# A nanobody on the strands of 1,4-dihydroxy-2-naphthoyl-CoA hydrolase

The surface this nanobody covers on 1,4-dihydroxy-2-naphthoyl-CoA hydrolase from Arsenophonus consists of β-strands and adjoining loops, with hydrophobic side chains set among polar and charged ones. All structures and outcomes here are computed predictions, untested by experiment.

Target sequence: MIWQRPYTLEEINSWSKNSILSHLGIVMLSISDDTIEATMPVDQRTMQPFGLLHGGASVVLAESLGSIAGYLCTQGEQKVVGTEINASHIRPVSSGKVRGVCSAIHLGRRQQVWSIKIFDEQLKLSCICRLTTAII

Starting nanobody: QLQLVESGGGLVQAGGSLRLSCTASGSTVLVGWFRQGPGKEREFVASITVDGSHTYYVDSVKGRFTISRDNAKNTLYLQMNSLKSEDTAVYYCAAYRAGIGDTKTHWGKGTRVTVSS

In silico complex, binder last:
């Protein structure tokens, strides 16, 4: 188990109140010993003008997952900040919801690296992201 | 390397039941079942969250198929009830792994399900 803080899904989702996460309908759905999953709707909140999921919305989902996961891997008054994110948009999504799954690539003393894969409802890979966070 | 091994396929009468299993050689990020019928493309059947809390199904199997997982055994299950001839297919377990360099779906070899009338 990689989490260093106590958590509940209700508490984690409460952190997104009045933020871009709640604005886009992002919901943290499940947490295992070493992964966190969230959903995001594909609708008017997250679509680009031609009716497909906006790539930027996928990046918000990925950043949110990695930042929350990164924070849960810290202790005390430590915080995490994102320092770099990249994304490859592989497949368009036009309806339903996407699922983001976040897992750790590297958990260092001052730096973390997160993998986020985003899938449509048929488990087709839509986006793959890497987020680097710093522990401050 | 991730290896996926399916089992539990066979010949069954319409209306019957089968339970498929898929054992993974290691941790997976996302898992599900797909199937490929004669002359058709491989299609999604069902998936499940890593902690087992949420399930997803293609409309044609909702209410008849149930996906589940046992993380202690690295095993994914598909309970198939009320089988129809159109469920005849090779069923594949599919998984994605963590890591930036692993962008491919990992597939098992498949297990054949034949539903006879």
């Amino acid at each position: 188990m990689i989490w260093q803080r106590p958590y509940t899904l209700e508490e984690i989702n409460s952190w997104s109140k009045n933020s871009i996460l709640s604005h886009l309908g992002i919901v943290m759905l499940s947490i295992s010993d070493d992964t966190i999953e969230a959903t995001m709707p594909v609708d008017q909140r997250t679509m680009q003008p031609f009716g497909l999921l906006h790539g930027g919305a996928s990046v918000v989902l990925a950043e949110s997952l990695g930042s929350i996961a990164g924070y849960l891997c810290t202790q005390g008054e430590q915080k995490v900040v994102g320092t770099e994110i990249n994304a490859s948009h592989i497949r368009p999504v036009s309806s339903g919801k996407v699922r983001g799954v976040c897992s750790a690539i590297h958990l260092g003393r001052r730096q973390q690296v997160w993998s986020i894969k985003i899938f449509d409802e048929q488990l087709k890979l839509s986006c793959i992201c890497r987020l680097t966070t710093a522990i401050i | 390397q991730l290896q996926l091994v399916e089992s539990g396929g066979g010949l069954v009468q319409a209306g019957g039941s089968l339970r498929l299993s898929c054992t993974a050689s290691g941790s997976t990020v996302l898992v599900g079942w797909f199937r490929q019928g004669p002359g058709k493309e491989r299609e999604f059947v069902a998936s499940i969250t890593v902690d087992g809390s949420h399930t997803y199904y293609v409309d044609s199997v909702k209410g008849r198929f149930t996906i589940s997982r046992d993380n202690a055994k690295n095993t994914l299950y598909l309970q198939m009830n009320s089988l129809k001839s159109e469920d005849t297919a090779v069923y594949y377990c599919a998984a994605y792994r963590a890591g930036i360099g692993d962008t491919k779906t990992h597939w098992g070899k498949g297990t054949r399900v034949t539903v006879s009338s």

Numbering runs sequentially along each chain, without an antibody scheme. Each trial modifies the baseline, the best design so far.

## Val50Ala/Arg97Gln/Gly99Pro/Ile100Ala

Predicted affinity falls with these four edits. In the baseline, binder Val50 rests on target Ser32 and Glu37, and binder Ile100 on target Ile105 and Arg130. The alanines remove packing surface and proline restricts the backbone, but the variant cannot be placed reliably, so the cause stays open.

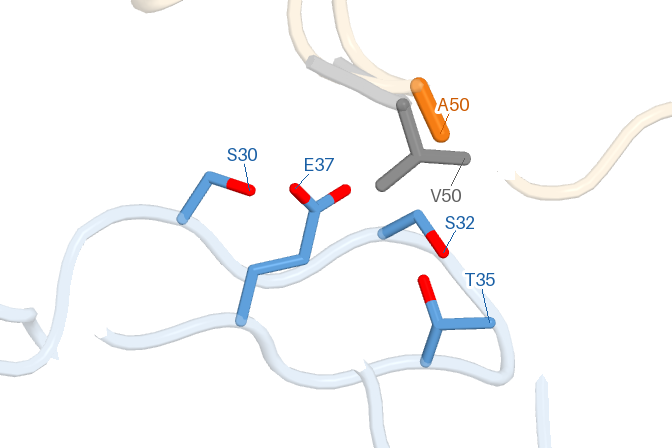
Val50Ala near target Ser32 and Glu37, with the old side chain gray, the new one orange and target residues blue. Only one of the repeated predictions is pictured each time, with dashes for its possible hydrogen bonds; the text goes by what most predictions agree on, which may be fewer bonds.

## Asp102Ala

Asp102Ala is expected to reduce affinity. Binder Asp102 hydrogen-bonds through its backbone to target Lys117, while the variant's placement is uncertain. Alanine could make the same bond, so this contact does not explain the loss.

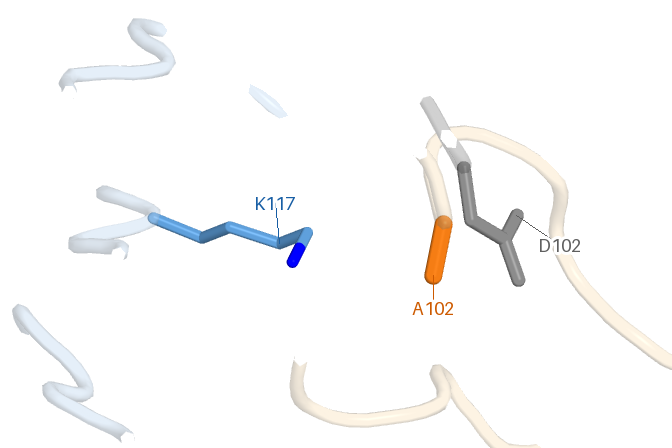
Asp102Ala beside target Lys117.

## Thr49Lys

Thr49Lys is predicted to be very harmful. Binder Thr49 lies against target Glu37, yet lysine finds no dependable binding geometry despite its complementary charge. The space may be too tight for a long side chain.

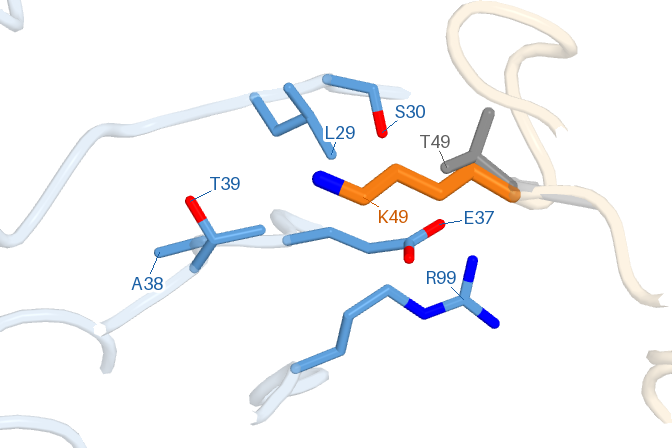
Thr49Lys, overlaid on the baseline pose, near target Leu29, Glu37 and Arg99.

## Gly32Pro/Val50Ser

This pair comes out behind in the prediction. Binder Ser50 trades valine's packing for an extra hydrogen bond to target Glu37. Binder Pro32 presses on target Leu123, which glycine only grazes, while binder Phe34 and Ser47 lose their hold on that leucine. Either exchange could be costly.

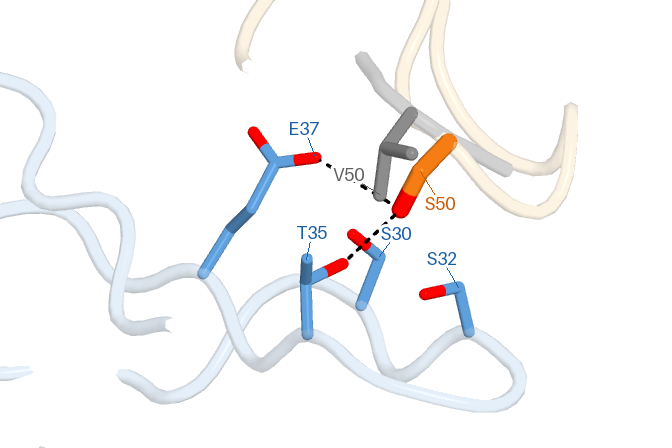
Val50Ser with target Ser30, Ser32, Thr35 and Glu37.

## Ser47Glu/Arg97Trp

The modelled interaction gets much weaker with these edits. In the baseline, binder Ser47 sits against target Leu123, and the backbone of binder Arg97 bonds to target Lys117. Charge beside a leucine or a bulky indole could disturb the fit, but no trustworthy structure tells them apart.

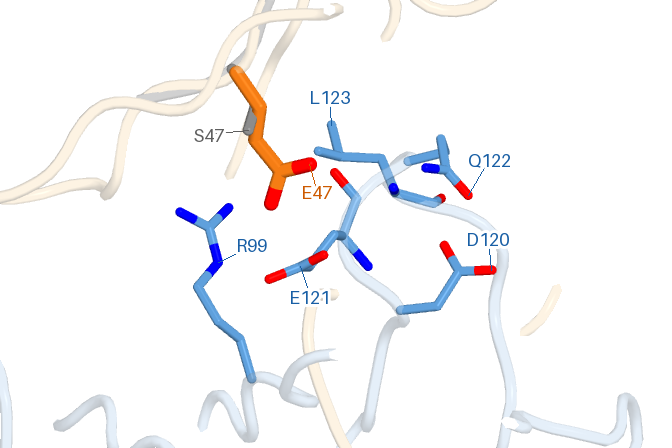
Ser47Glu, overlaid on the baseline pose, near target Arg99, Gln122 and Leu123.

## Gly101Leu

Predicted affinity rises sharply with Gly101Leu. Binder Gly101 has no lasting contact, whereas leucine nestles among target Ile105, Ser115, Ile128 and Arg130, probably burying a largely nonpolar patch. Binder Ile100 lets go of target Arg130, and binder Asp51 and Gly99 gain hydrogen bonds to target Ser30 and Ser103, respectively. The edit joins the baseline.

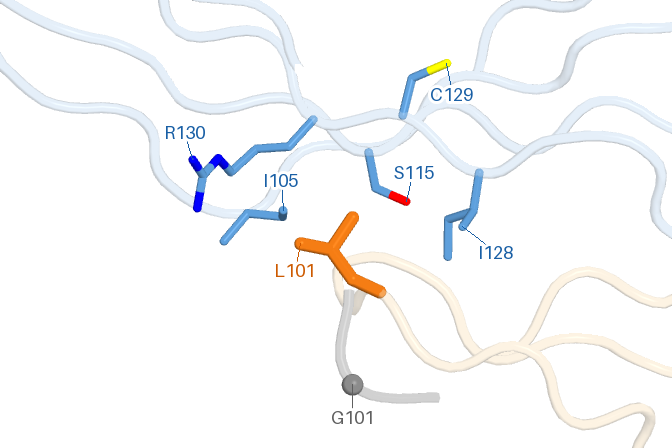
Gly101Leu among target Ile105, Ser115, Ile128 and Arg130.

## Tyr96Leu/Asp102Ser

Together these edits are expected to reduce affinity greatly. Binder Leu96 still meets target Phe119 but lacks tyrosine's ring and its hydrogen bond to the backbone of target Leu123. Binder Ser102 keeps the backbone bond to target Lys117 but loses the salt bridge that aspartate makes in the current baseline.

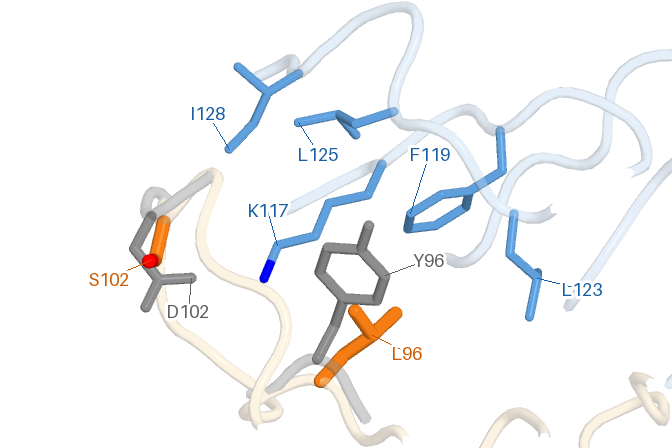
Tyr96Leu/Asp102Ser near target Lys117, Phe119 and Leu123.

## His54Asn/Asp102Ser

This combination is predicted to be harmless, with no gain, and the baseline stays. Binder Asn54 covers target Leu29 as histidine does, while binder Ser102 only brushes target Lys117. That points to Tyr96Leu as the previous trial's likely liability. Because binder Tyr96 loses its hydrogen bond here too, its ring may matter more than its hydroxyl.

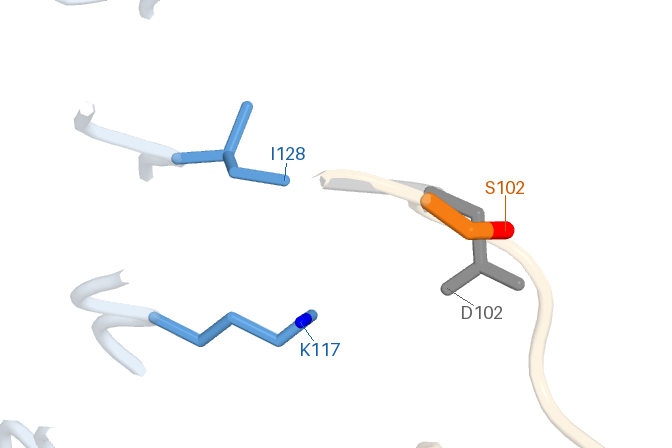
Asp102Ser beside target Lys117 and Ile128.

## Thr49Phe/Asp51Glu/Gly99Ala/Thr103Ala

These edits come out far behind in the prediction. Binder Phe49 extends to target Thr39 and Arg99, but binder Ser47 and Tyr56 lose that arginine, perhaps through crowding. Binder positions 51 and 99 each lose a hydrogen bond, and Ala103 scarcely reaches the target patch that threonine covers: Ile90, Leu125 and Ile128.

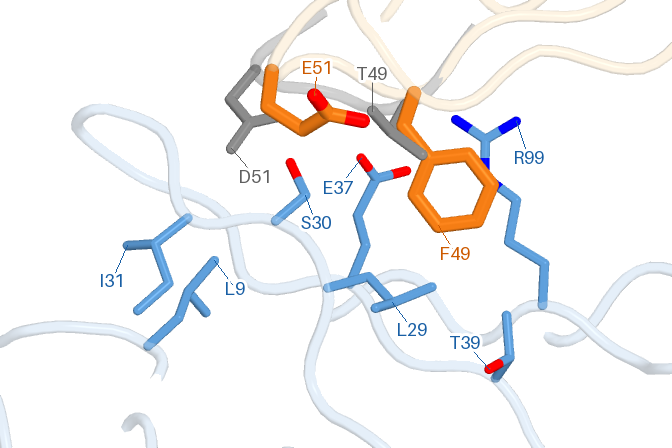
Thr49Phe/Asp51Glu near target Ser30, Glu37, Thr39 and Arg99.

## Arg97Glu/Ile100Thr

This pair is expected to enhance affinity, and both edits enter the baseline. Binder Glu97 retains the backbone bond to target Lys117. Binder Thr100 keeps one to target Ser115 and adds another to that lysine, although binder Asp102 loses its salt bridge. The added bond or the removal of positive charge near the lysine may help.

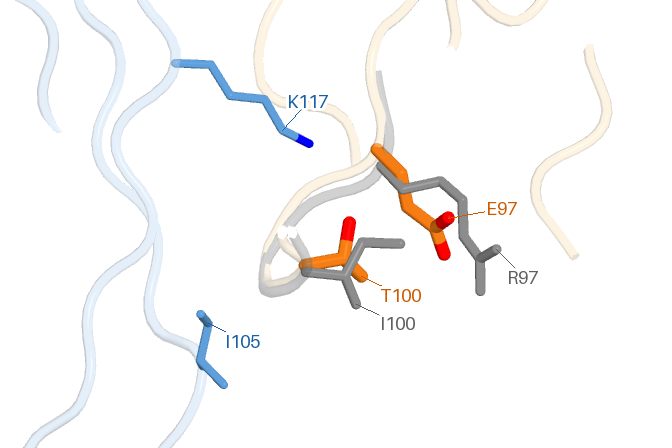
Arg97Glu/Ile100Thr with target Ile105 and Lys117.

## Gly99Leu

Predicted affinity falls steeply with Gly99Leu. The backbone bond from binder Gly99 to target Ser103 disappears, and leucine merely skims target Ala104 and Ile105. Binder Asp51 also loses its bonds to target Ser30. Glycine probably permits a close approach or loop shape that a side chain prevents.

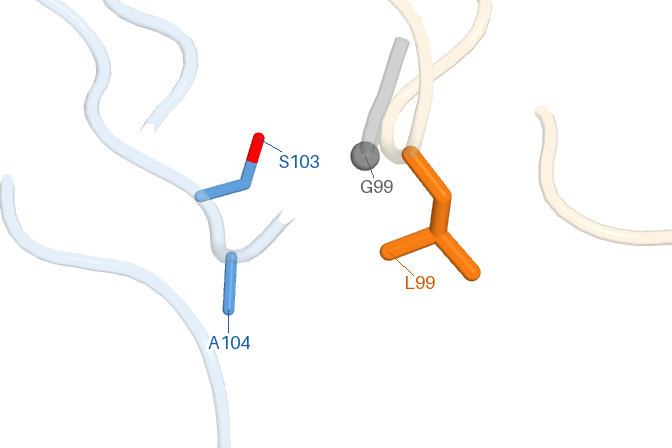
Gly99Leu beside target Ser103 and Ala104.

## Asp51Gln/His54Thr/Ala98Gln/Thr103Lys

This set is predicted to be strongly harmful and yields no reliable complex. In the baseline, binder Asp51 hydrogen-bonds to target Ser30 and Ile31, and binder Thr103 occupies a hydrophobic patch. Disrupting those bonds or bringing charge to that patch could contribute.

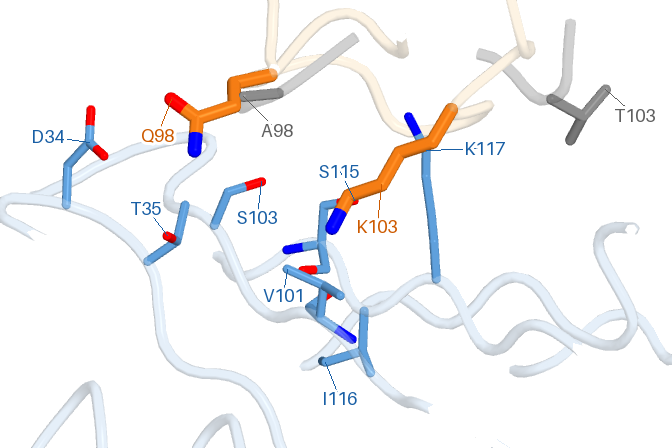
Ala98Gln/Thr103Lys, overlaid on the baseline pose, near target Ser103, Ser115 and Lys117.

## Val29Thr/Gly99Leu/Leu101Trp/Thr103Val

With these edits the modelled interaction weakens greatly. Binder Trp101 reaches the same residues as leucine, but binder Thr29 leaves target Val101, and binder Val103 retains only target Leu125. Gly99Leu again loses its backbone bond and could suffice for the decline, so tryptophan cannot be judged separately.

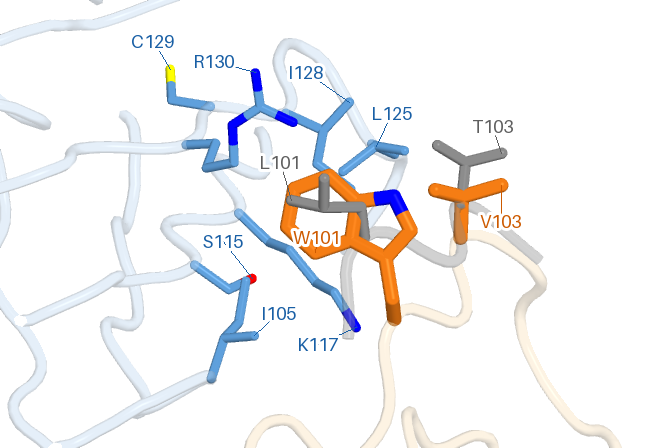
Leu101Trp/Thr103Val near target Ile105, Leu125, Ile128 and Arg130.

## Val29Ile/His54Asn/Leu101Asp/Thr103Asp

Predicted affinity drops heavily for this combination. Binder positions 29 and 54 keep their partners. Binder Asp101 exchanges all of leucine's packing for a salt bridge with target Arg130, and binder Asp103 holds only target Ile128. An ion pair probably cannot repay the cost of bringing carboxylates onto nonpolar surface.

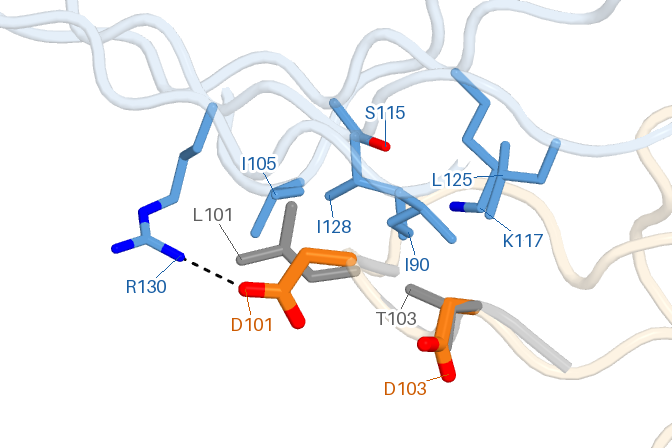
Leu101Asp/Thr103Asp near target Ile90, Ile105, Ile128 and Arg130.

## Ile48Leu

Ile48Leu leaves predicted affinity about the same and is not kept. Both binder residues bond to target Arg99 through the backbone, which may explain the tolerance, although binder Asp51 and Thr100 each lose a backbone bond.

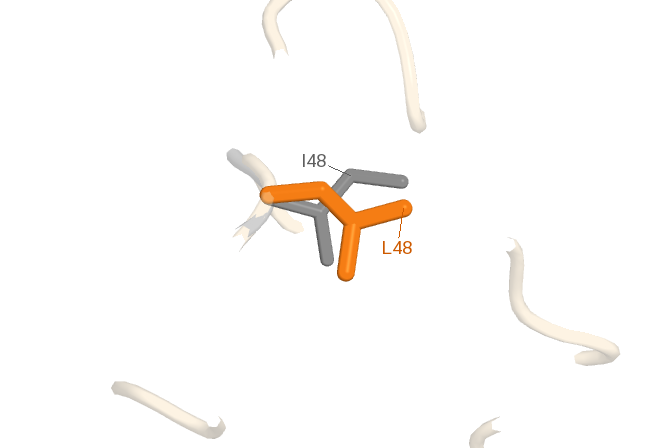
Ile48Leu, with no target residue near enough to draw.

## Leu30Ala/Val50Leu/Thr100Asp/Thr105Phe

This variant lands far behind in the prediction. Binder Ala30 gives up target Phe119 and Leu123, which binder Phe105 now contacts, and binder Asp100 forms a salt bridge with target Lys117. Binder Leu50 lies on target Thr35 and Glu37 instead of Ser30, Ile31 and Ser32, so it may be too large for valine's place.

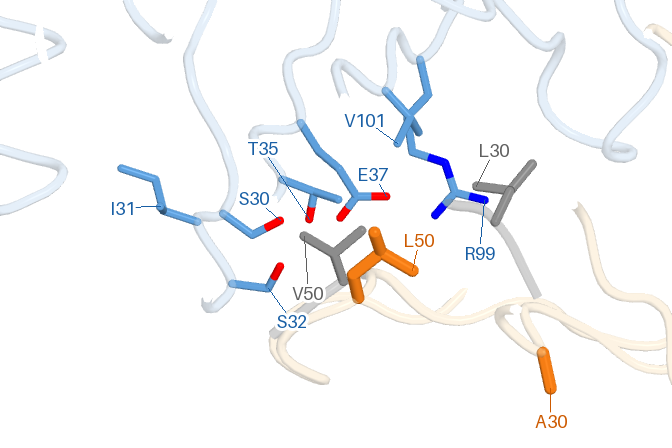
Leu30Ala/Val50Leu with target Ser32, Thr35, Glu37 and Val101.

## Leu30Ala/Val31Thr/Glu97Pro/Thr105Gln

The modelled interaction gets stronger with these edits, and all are kept. Binder Ala30 holds target Phe119 this time, while binder Thr31 and Gln105 only graze target Leu123. Binder Pro97 loses the backbone bond to target Lys117, but binder Tyr96 now leans on that lysine. Binder Val50 and Asp51 also gain packing, though Asp51 and Tyr96 shed hydrogen bonds. Closer packing or a stiffer loop may compensate, but no edit is isolated.

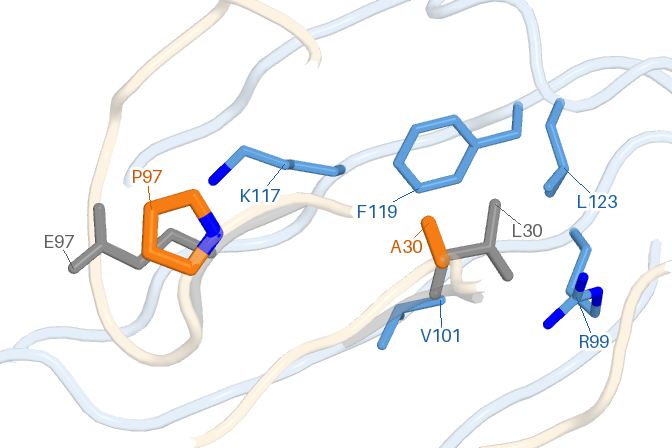
Leu30Ala/Glu97Pro near target Lys117, Phe119 and Leu123.

## Leu30Ala/Val31Thr/Arg97Pro/Ile100Thr/Gly101Leu/Thr105Gln

The best design overall carries these six edits and comes out far ahead of the start in the prediction.

Final sequence: QLQLVESGGGLVQAGGSLRLSCTASGSTVATGWFRQGPGKEREFVASITVDGSHTYYVDSVKGRFTISRDNAKNTLYLQMNSLKSEDTAVYYCAAYPAGTLDTKQHWGKGTRVTVSS

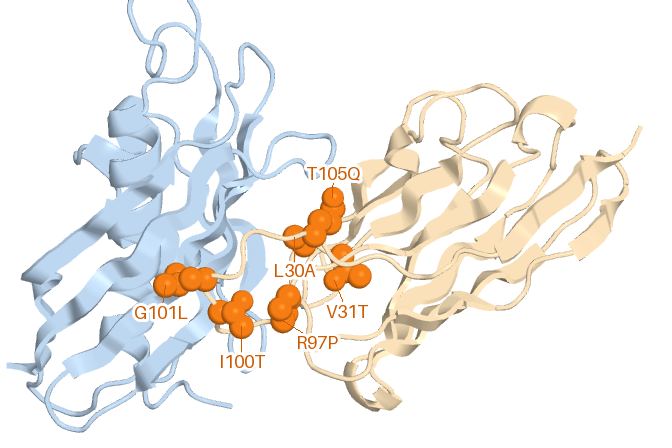
The final complex, target pale blue and binder pale orange, with side chains that differ from the start as orange spheres.

## What this target wants

The predictions most clearly favor a hydrophobic side chain, leucine, at binder position 101, against target Ile105, Ser115, Ile128 and Arg130. They also favor glycine at binder position 99, in a loop whose backbone bonds to target Ser103, Ser115 and Lys117. Binder position 102 appears to suit aspartate or serine better than alanine.

Combined edits suggest, less firmly, an aromatic ring at binder position 96 against target Phe119, threonine at 103 on the neighboring hydrophobic patch, and compact binder residues Thr49, Val50 and Asp51 along target Ser30 to Glu37. The models disfavor bulk at binder positions 49 and 99, and probably charge at 101 and 103. On this surface, they tend to reward a close fit over an added salt bridge.